# Editing an antibody against an anti-sigma 70 protein

The target is an anti-sigma 70 protein from Straboviridae, possibly a single domain of it: MLEDIRDIFAVVSILIKFEREDIFQNPNLFIEFLNELGFRSNGRALTRQNFTKMIQSLSEADKTEMIEEFNEGHKAIYAMIEMHTNRG

The starting antibody Fv has a heavy chain (HC) and a light chain (LC), each numbered sequentially: VH: EVQLVESGAEVKKPGASVKVSCKASGYNLRIHDLHWVRQAPGQRLEWMGWIHPHLGIKKYSQKFQDRVTITRDTSASTAYMELSSLRSEDTAIYYCAREAPASSSSSGYFHFGTLDYWGQGTLVTVSS VL: QSALTQPASVSGSPGQSITISCTGTSSNIGRYNSVSWFQQHPGKAPKLMLYDVSKRPSGVSSRFSGSKSGNTASLTISGLQAEDEADYYCSSAVSRTTLVFGGGTKLTVL

Co-folded model of the target and the binder:
Amino acid sequence: MLEDIRDIFAVVSILIKFEREDIFQNPNLFIEFLNELGFRSNGRALTRQNFTKMIQSLSEADKTEMIEEFNEGHKAIYAMIEMHTNRG
Amino acid sequence: EVQLVESGAEVKKPGASVKVSCKASGYNLRIHDLHWVRQAPGQRLEWMGWIHPHLGIKKYSQKFQDRVTITRDTSASTAYMELSSLRSEDTAIYYCAREAPASSSSSGYFHFGTLDYWGQGTLVTVSS
Amino acid sequence: QSALTQPASVSGSPGQSITISCTGTSSNIGRYNSVSWFQQHPGKAPKLMLYDVSKRPSGVSSRFSGSKSGNTASLTISGLQAEDEADYYCSSAVSRTTLVFGGGTKLTVL
């Protein structure tokens, strides 16, 4: 679970390097993109619902750790977490 | 502790190829790209390219793109740089270096290219 | 790829301050604020001293500071010590995926 989420954040970091923030700033597009890359949740295609549950599974400590690991002060990872933490 | 350990020195003839390895430890490979940088004797540093060692995504310098191949073995935590069609001008120390993830300023701009840890260097000598 | 321009050498006495310049263009230093400085002692790998123009990695002395004005970045070393004698290189992003180094500056402490 945590390493799968780190893989997704690595994809975000690469998209930033190639100036494709547009892909992860649109949740539906990002989920489609991740599915095309072969990401899955419990063997099933990612959906808005199961992706949100995956992000919501992070403890506050895990969220803090991943933001720091990938980008100290990096707003894209923080925004991704916040976008999916508060959707019910 | 972060470590980048490179393979040993090499002596090659013109026209041959060389493959230098860089074994990374002490951090999660998902987080950092690895760069290759060379330095000919008494000369400046030259950037050659980078790879994301977990995802395999890469970028080459235009100067080297026709002769360099950067690869990785994720299970061995190792990146490789292969330079083909060697010439005497390719005699240099070849470094691998880790890039810190892009950071953003308070104004929202990203910062790139921070090479925070370096391997010890691999001397490649190309002579007849 | 064009190298960034640095002076070939600078010198100073122990306790003095010196500044090393790194001049690029509006397409690199002027655009990205992604300037790093490296110290290299003879026979050793480069060591990161500053990044993002003015930030210091953990463990780097506050005697090392950096700034940028227009297309020129500067490294300032205050309170020069004998151990500061080394080659110094700047680097800058040229794009989000590419970077370039300066030609290097030899600092001599007299």
């Amino acid at each position: 679970m945590l390493e799968d989420i780190r893989d997704i954040f690595a994809v975000v970091s690469i998209l930033i390097k190639f100036e494709r923030e547009d892909i992860f700033q649109n949740p539906n597009l990002f989920i489609e993109f991740l599915n095309e890359l072969g990401f899955r949740s419990n063997g099933r295609a990612l959906t808005r619902q199961n992706f949100t549950k995956m992000i919501q599974s992070l403890s506050e400590a895990d969220k803090t750790e991943m933001i720091e690991e990938f980008n100290e002060g990096h707003k894209a990872i923080y925004a991704m977490i916040e976008m999916h933490t508060n959707r019910g | 502790e972060v470590q980048l350990v490179e393979s040993g020195a090499e002596v090659k003839k013109p026209g041959a190829s060389v493959k230098v390895s860089c074994k990374a430890s002490g951090y999660n490979l998902r987080i950092h790209d690895l760069h290759w940088v060379r330095q000919a004797p008494g000369q400046r540093l030259e950037w050659m390219g980078w790879i994301h060692p977990h995802l395999g995504i890469k970028k080459y310098s235009q100067k080297f793109q026709d002769r360099v191949t950067i690869t990785r073995d994720t299970s061995a935590s190792t990146a490789y740089m292969e330079l083909s069609s060697l010439r005497s001008e390719d005699t240099a120390i070849y470094y691998c270096a880790r890039e810190a993830p892009a950071s953003s300023s308070s104004s929202g701009y990203f910062h790139f290219g921070t090479l925070d840890y370096w391997g010890q260097g691999t001397l490649v000598t190309v002579s007849s | 790829q064009s190298a960034l321009t640095q002076p070939a050498s600078v010198s100073g006495s122990p306790g003095q301050s010196i500044t090393i310049s790194c001049t690029g263009t509006s397409s690199n230093i002027g655009r990205y604020n992604s300037v790093s400085w490296f110290q290299q002692h003879p026979g050793k790998a480069p060591k990161l001293m500053l990044y993002d123009v003015s930030k210091r990695p953990s463990g780097v002395s506050s005697r090392f500071s950096g700034s940028k004005s227009g297309n020129t970045a500067s490294l300032t070393i205050s309170g020069l010590q004998a151990e500061d004698e080394a080659d110094y290189y700047c680097s800058s992003a040229v794009s989000r995926t590419t970077l370039v180094f300066g030609g290097g500056t030899k600092l001599t402490v007299l």

All structures and binding outcomes here are computed predictions, and none comes from an experiment.

## 1. What does LC R96F do?

LC Arg96 hydrogen-bonds to the backbone of target Ile16, lies against Lys17 and Glu19, and forms a salt bridge with Glu21. Phenylalanine is predicted to destabilize the complex severely, and no reliable pose emerges. Its ring offers neither charge nor a hydrogen-bond donor, which probably explains the loss.

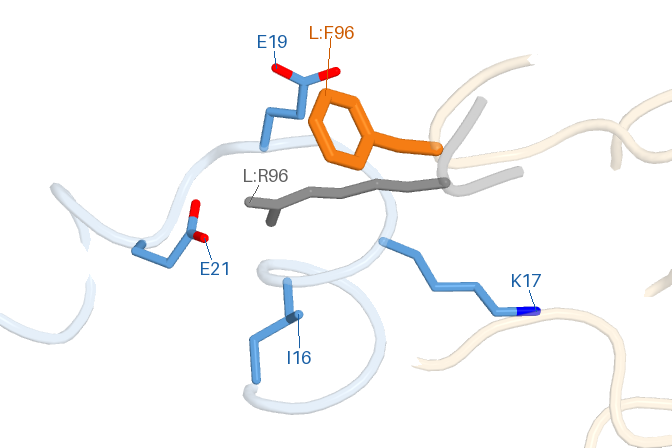
LC R96F is overlaid on the earlier pose near target Ile16, Lys17, Glu19 and Glu21, with the old side chain gray, the new one orange and target residues blue. Here and below, any dashes link polar atoms that lie close in one sampled model; some don't hold up in repeat predictions, and the text doesn't count them.

## 2. How does HC S103K fare?

HC Ser103 only grazes target Asn71 and Glu72. The score stays about level, so the starting design remains the reference, the best design so far. Lysine grazes the same pair without forming a salt bridge, suggesting that this position contributes little.

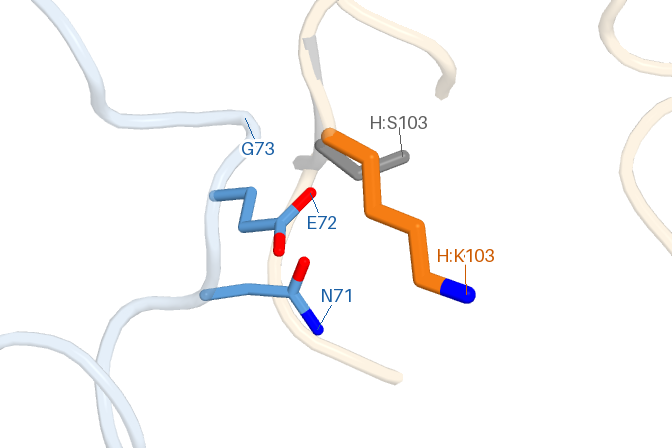
HC S103K is shown with target Asn71, Glu72 and Gly73.

## 3. What follows from HC N28H and S104Y?

HC Asn28 hydrogen-bonds to target Glu3, and HC Ser104 to the backbone of target Gly73. The pair is inferior by the score and is dropped. His28 hardly reaches Glu3, while Tyr104 rests on target Phe24 and HC Ile31 gains target Arg6. The new packing may not repay two lost hydrogen bonds, though neither edit can be blamed individually.

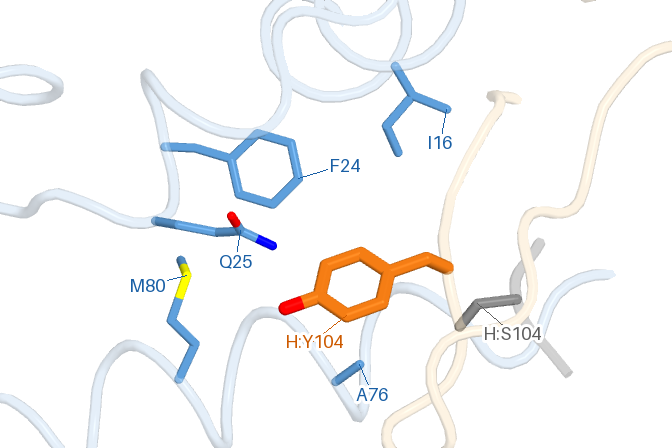
HC S104Y is shown with target Ile16, Phe24, Gln25, Ala76 and Met80, the old binder overlaid on the new pose.

## 4. What is the effect of HC F110G?

HC Phe110, in CDR-H3, sits against target Ile16. The glycine variant is far inferior by the score and has no dependable pose. Removing the ring probably costs hydrophobic contact and may loosen the loop.

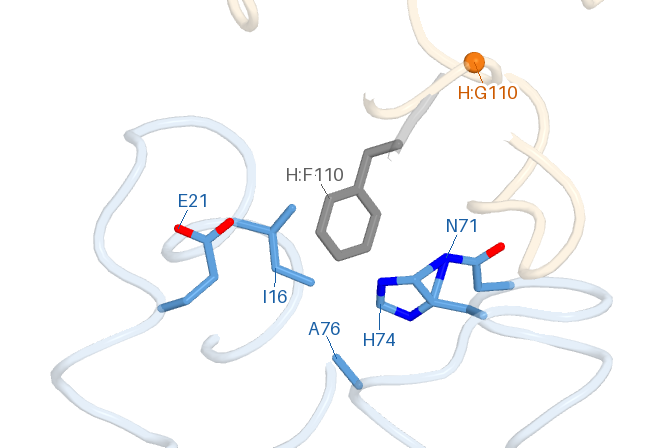
HC F110G is overlaid on the earlier pose near target Ile16, Glu21, Asn71, His74 and Ala76.

## 5. How do HC H54V and E99Q perform?

HC His54 hydrogen-bonds to target Asp7, and HC Glu99 forms a salt bridge with target Lys17. Together the edits are predicted to destabilize the complex greatly, leaving its pose uncertain. Neutralizing a partner of Lys17 is a plausible cause, but valine may share the blame.

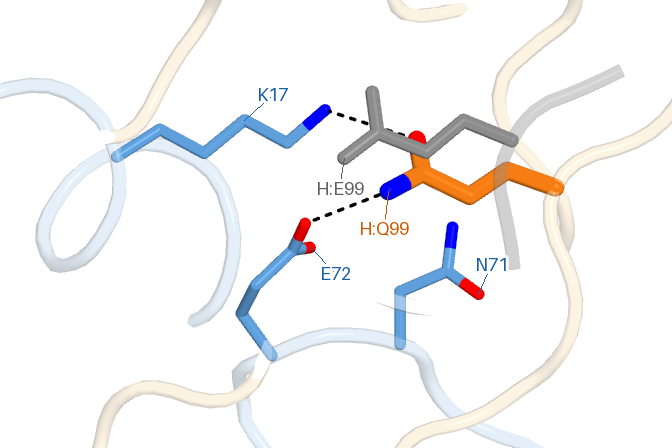
HC E99Q is shown with target Lys17, Asn71 and Glu72.

## 6. What happens with HC F112L?

HC Phe112 lies against target Ile16 and Lys17. By the score, leucine is much inferior, and the binder cannot be placed with confidence. Both residues are hydrophobic, so the ring's size or flat shape seems to matter.

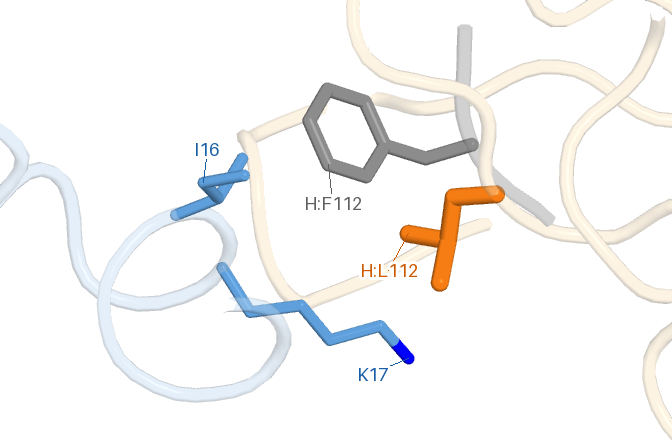
HC F112L is overlaid on the earlier pose near target Ile16 and Lys17.

## 7. What does HC A102P do?

The backbone of HC Ala102 hydrogen-bonds to target Asn71. Proline leaves predicted stability essentially unchanged and is not kept. It trades that bond for packing against target Ile16, apparently an even exchange.

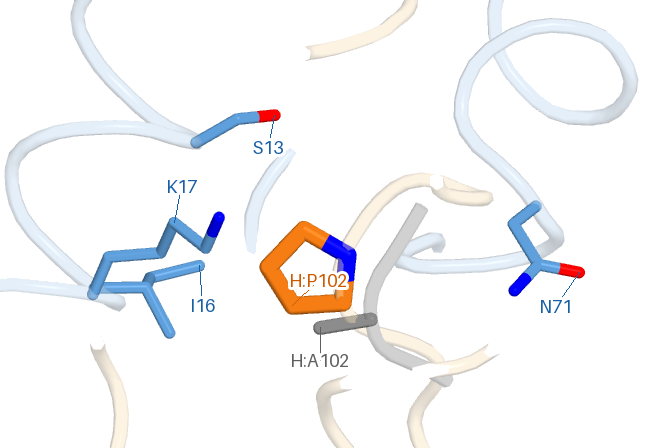
HC A102P is shown with target Ser13, Ile16, Lys17 and Asn71.

## 8. What follows from HC H54L and S105V?

HC His54 has its hydrogen bond to target Asp7, while HC Ser105 has no consistent target contact. The pair is predicted to stabilize the complex, and this design becomes the reference.

Leu54 packs against Asp7, and Val105 still has no lasting contact. HC His52 now touches target Ala10 and hydrogen-bonds to its backbone, while HC Ile31 exchanges target Glu69 for Arg6. A closer fit of CDR-H2 against this helix may be the reason, but an indirect effect of Val105 cannot be excluded.

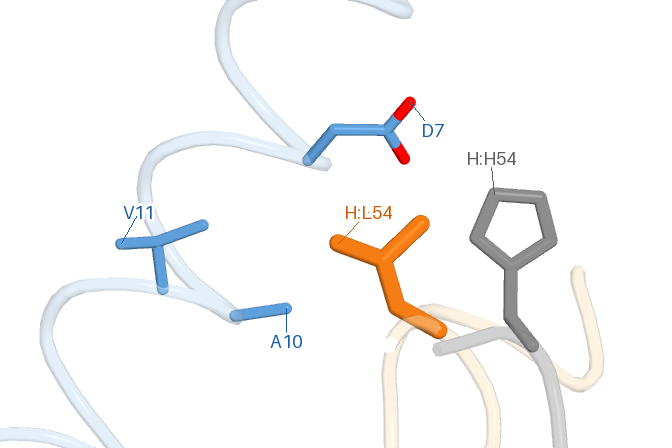
HC H54L is shown with target Asp7, Ala10 and Val11.

## 9. How does HC A102P fare in this background?

HC Ala102 now makes a backbone hydrogen bond to target Ser13 and touches Lys17. This time proline is superior by the score, and it joins Leu54 and Val105 in the reference.

Pro102 nestles against target Ser13 and Ile16, while HC Phe110 gains target Glu21 and HC Phe112 gains Ile16. Proline may stiffen CDR-H3 in a shape that presents both rings well. The same edit was neutral in trial 7, so its value appears to depend on its surroundings.

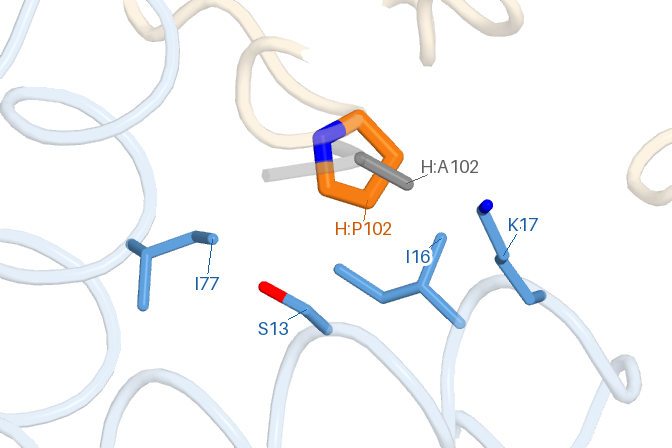
HC A102P is shown with target Ser13, Ile16, Lys17 and Ile77.

## 10. What does HC F110G do here?

HC Phe110 now spans target Ile16, Glu21 and Met80. Glycine is again predicted to destabilize the complex sharply. It holds no steady contact, and HC Phe112 also loses Ile16, suggesting that one ring helps position the other.

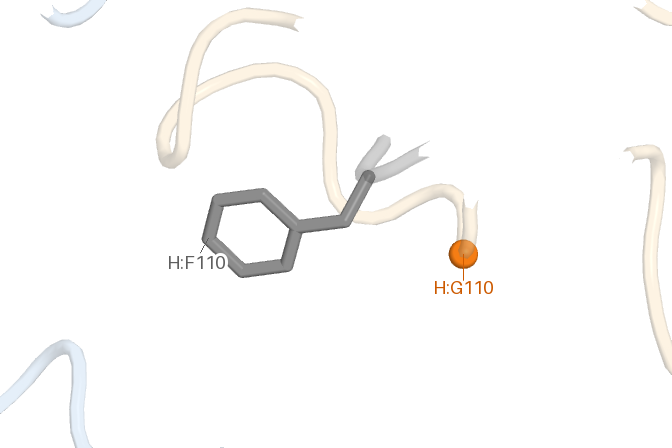
HC F110G is shown with the old binder overlaid on the new pose, and no target residue is close enough to draw.

## 11. What is the effect of HC D33T?

HC Asp33, in CDR-H1, forms a salt bridge with target Lys17, as HC Glu99 does. Threonine proves far inferior by the score, with no trustworthy pose. A neutral hydroxyl probably cannot replace the carboxylate in balancing the lysine's charge.

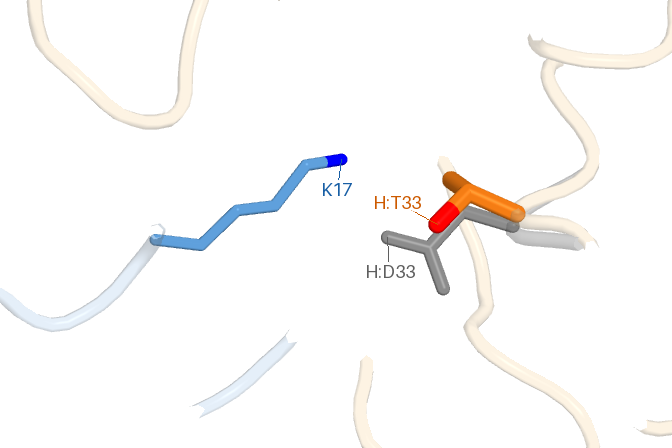
HC D33T is overlaid on the earlier pose near target Lys17.

## 12. How do HC E99H and F110K perform?

HC Glu99 pairs with target Lys17, and HC Phe110 covers target Ile16, Glu21 and Met80. The edits are predicted to destabilize the complex heavily, and the pose is unresolved. Either removing the acid or putting a charge against Ile16 and Met80 could be responsible.

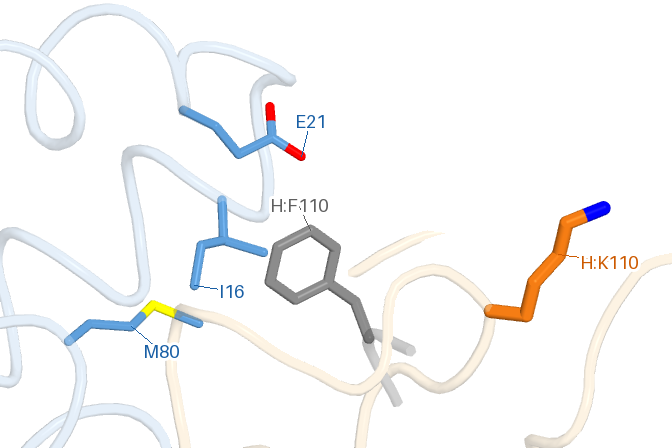
HC F110K is overlaid on the earlier pose near target Ile16, Glu21 and Met80.

## 13. What happens with HC L55V and S104L?

In the reference, HC Leu55 brushes target Ile14 and Leu37, and HC Ser104 brushes target Glu72 and Ala76. The variant is far inferior by the score. Val55 keeps a faint contact with Ile14, and Leu104 skims Gly73 and Ala76. These small contact changes do not explain so large a drop.

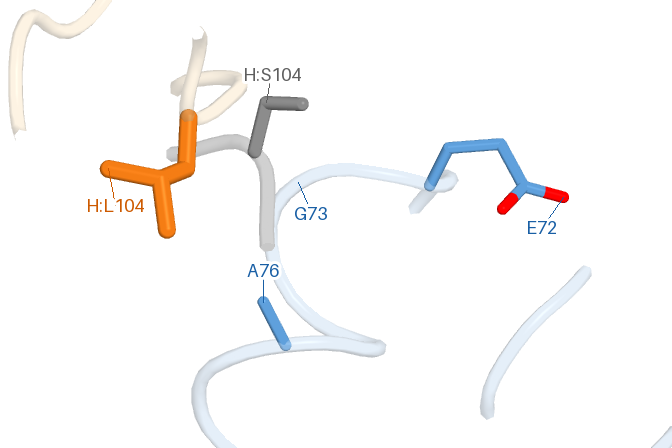
HC S104L is shown with target Glu72, Gly73 and Ala76.

## 14. What follows from HC W50E and LC R96Y?

HC Trp50 covers target Ile14, Lys17 and Phe18, while LC Arg96 engages target Ile16, Lys17, Glu19 and Glu21. The combination is predicted to destabilize the complex greatly.

The binder adopts a different pose, where Glu50 forms a salt bridge with Lys17 and touches Phe18, and Tyr96 touches only Lys17. The added charge pair apparently cannot offset losing both the broad tryptophan ring and the arginine's polar bonds.

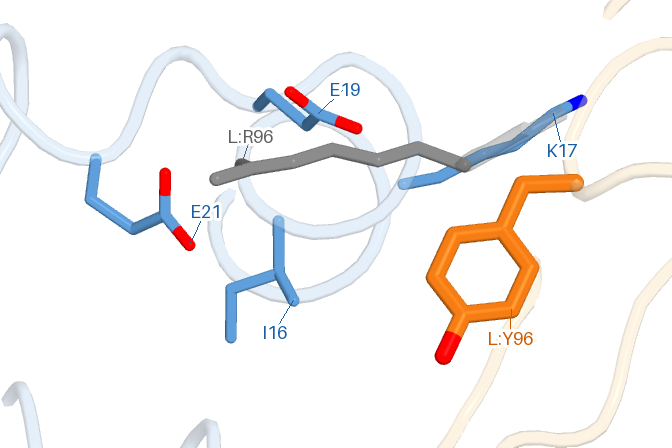
LC R96Y is shown with target Ile16, Lys17, Glu19 and Glu21.

## 15. What does HC Y27W do?

HC Tyr27, in CDR-H1, has no regular contact with the target. Tryptophan is inferior by the score. It makes no steady contact either, but HC Arg30 loses its salt bridge with target Glu3, so the larger ring may disturb the loop.

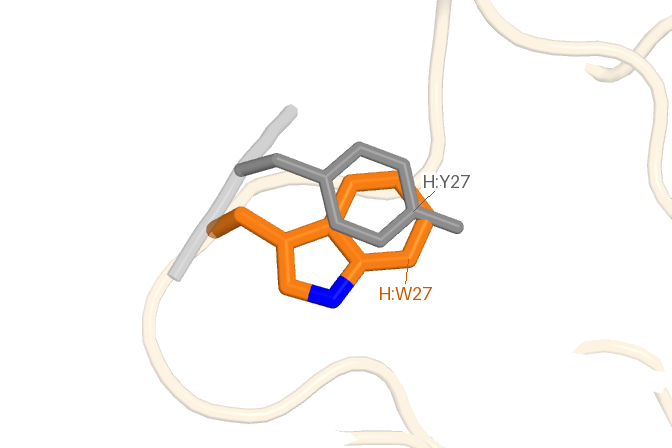
HC Y27W is shown with the old binder overlaid on the new pose, and no target residue lies within drawing range.

## 16. How do HC R30K and D33N fare?

HC Arg30 forms salt bridges with target Glu3 and Asp7, and HC Asp33 with target Lys17. By the score the pair is much inferior, and no credible pose results. Asparagine keeps aspartate's shape without its charge, a likely cause given trial 11, though the swap to lysine is not tested separately.

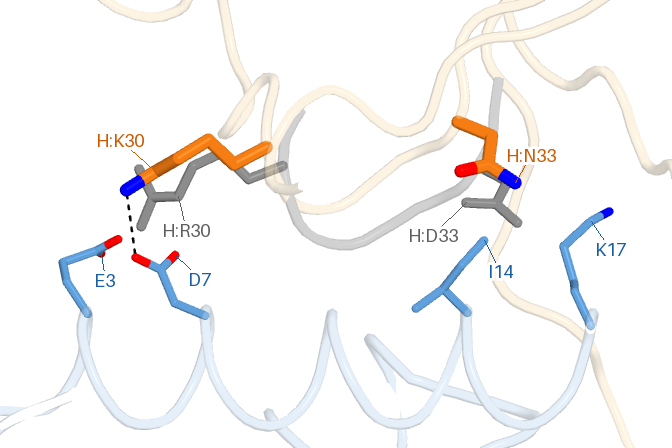
HC R30K and D33N are shown with target Glu3, Asp7, Ile14 and Lys17.

## 17. What is the effect of HC D33L and V105I?

HC Asp33 pairs with target Lys17, while HC Val105 makes no stable contact. These edits are predicted to destabilize the complex severely, and the binder's placement is uncertain. Losing the acid is again the likelier cause, although isoleucine's share is unknown.

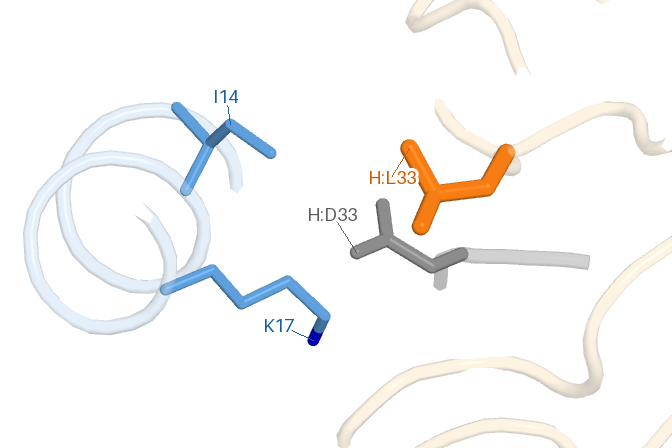
HC D33L is shown with target Ile14 and Lys17.

## Which design is best, and what does this target want?

The best design is the reference from trial 9, carrying HC H54L, S105V and A102P: VH: EVQLVESGAEVKKPGASVKVSCKASGYNLRIHDLHWVRQAPGQRLEWMGWIHPLLGIKKYSQKFQDRVTITRDTSASTAYMELSSLRSEDTAIYYCAREAPPSSVSSGYFHFGTLDYWGQGTLVTVSS VL: QSALTQPASVSGSPGQSITISCTGTSSNIGRYNSVSWFQQHPGKAPKLMLYDVSKRPSGVSSRFSGSKSGNTASLTISGLQAEDEADYYCSSAVSRTTLVFGGGTKLTVL

It is far superior to the start by the score, and its predicted interface is moderately confident.

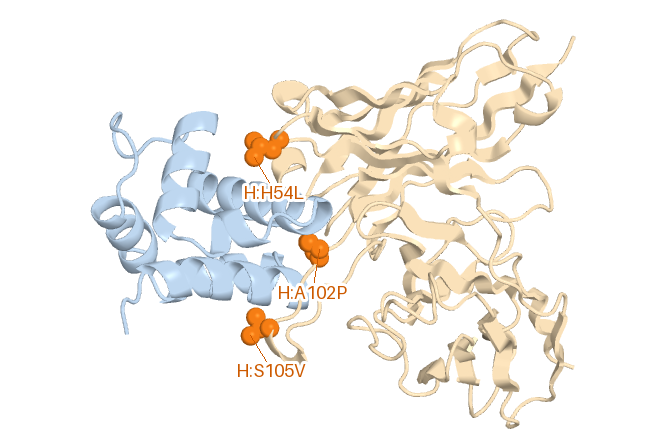
The final complex is shown with the target pale blue, the binder pale orange and the changed side chains as orange spheres.

The predictions favor a binder built around target Lys17, with acids at HC 33 and 99 to meet its charge. Every variant lacking either acid fares much worse, though only position 33 is tested alone. Around this center they favor large aromatics: HC Phe110 and Phe112 on target Ile16, and probably HC Trp50 over target Ile14 and Phe18. At the edges, the favored design keeps LC Arg96 for target Glu21 and the Ile16 backbone, and HC Arg30 for target Glu3 and Asp7.

The predicted gains come from HC Leu54, beside target Asp7 and Ala10, together with HC Val105, and then from HC Pro102 against target Ser13 and Ile16. The predictions argue against neutralizing the acids, shrinking the aromatic rings or replacing LC Arg96 with an aromatic. They also urge caution at positions with little target contact, such as HC 27, where added bulk may unsettle a neighbor's bond.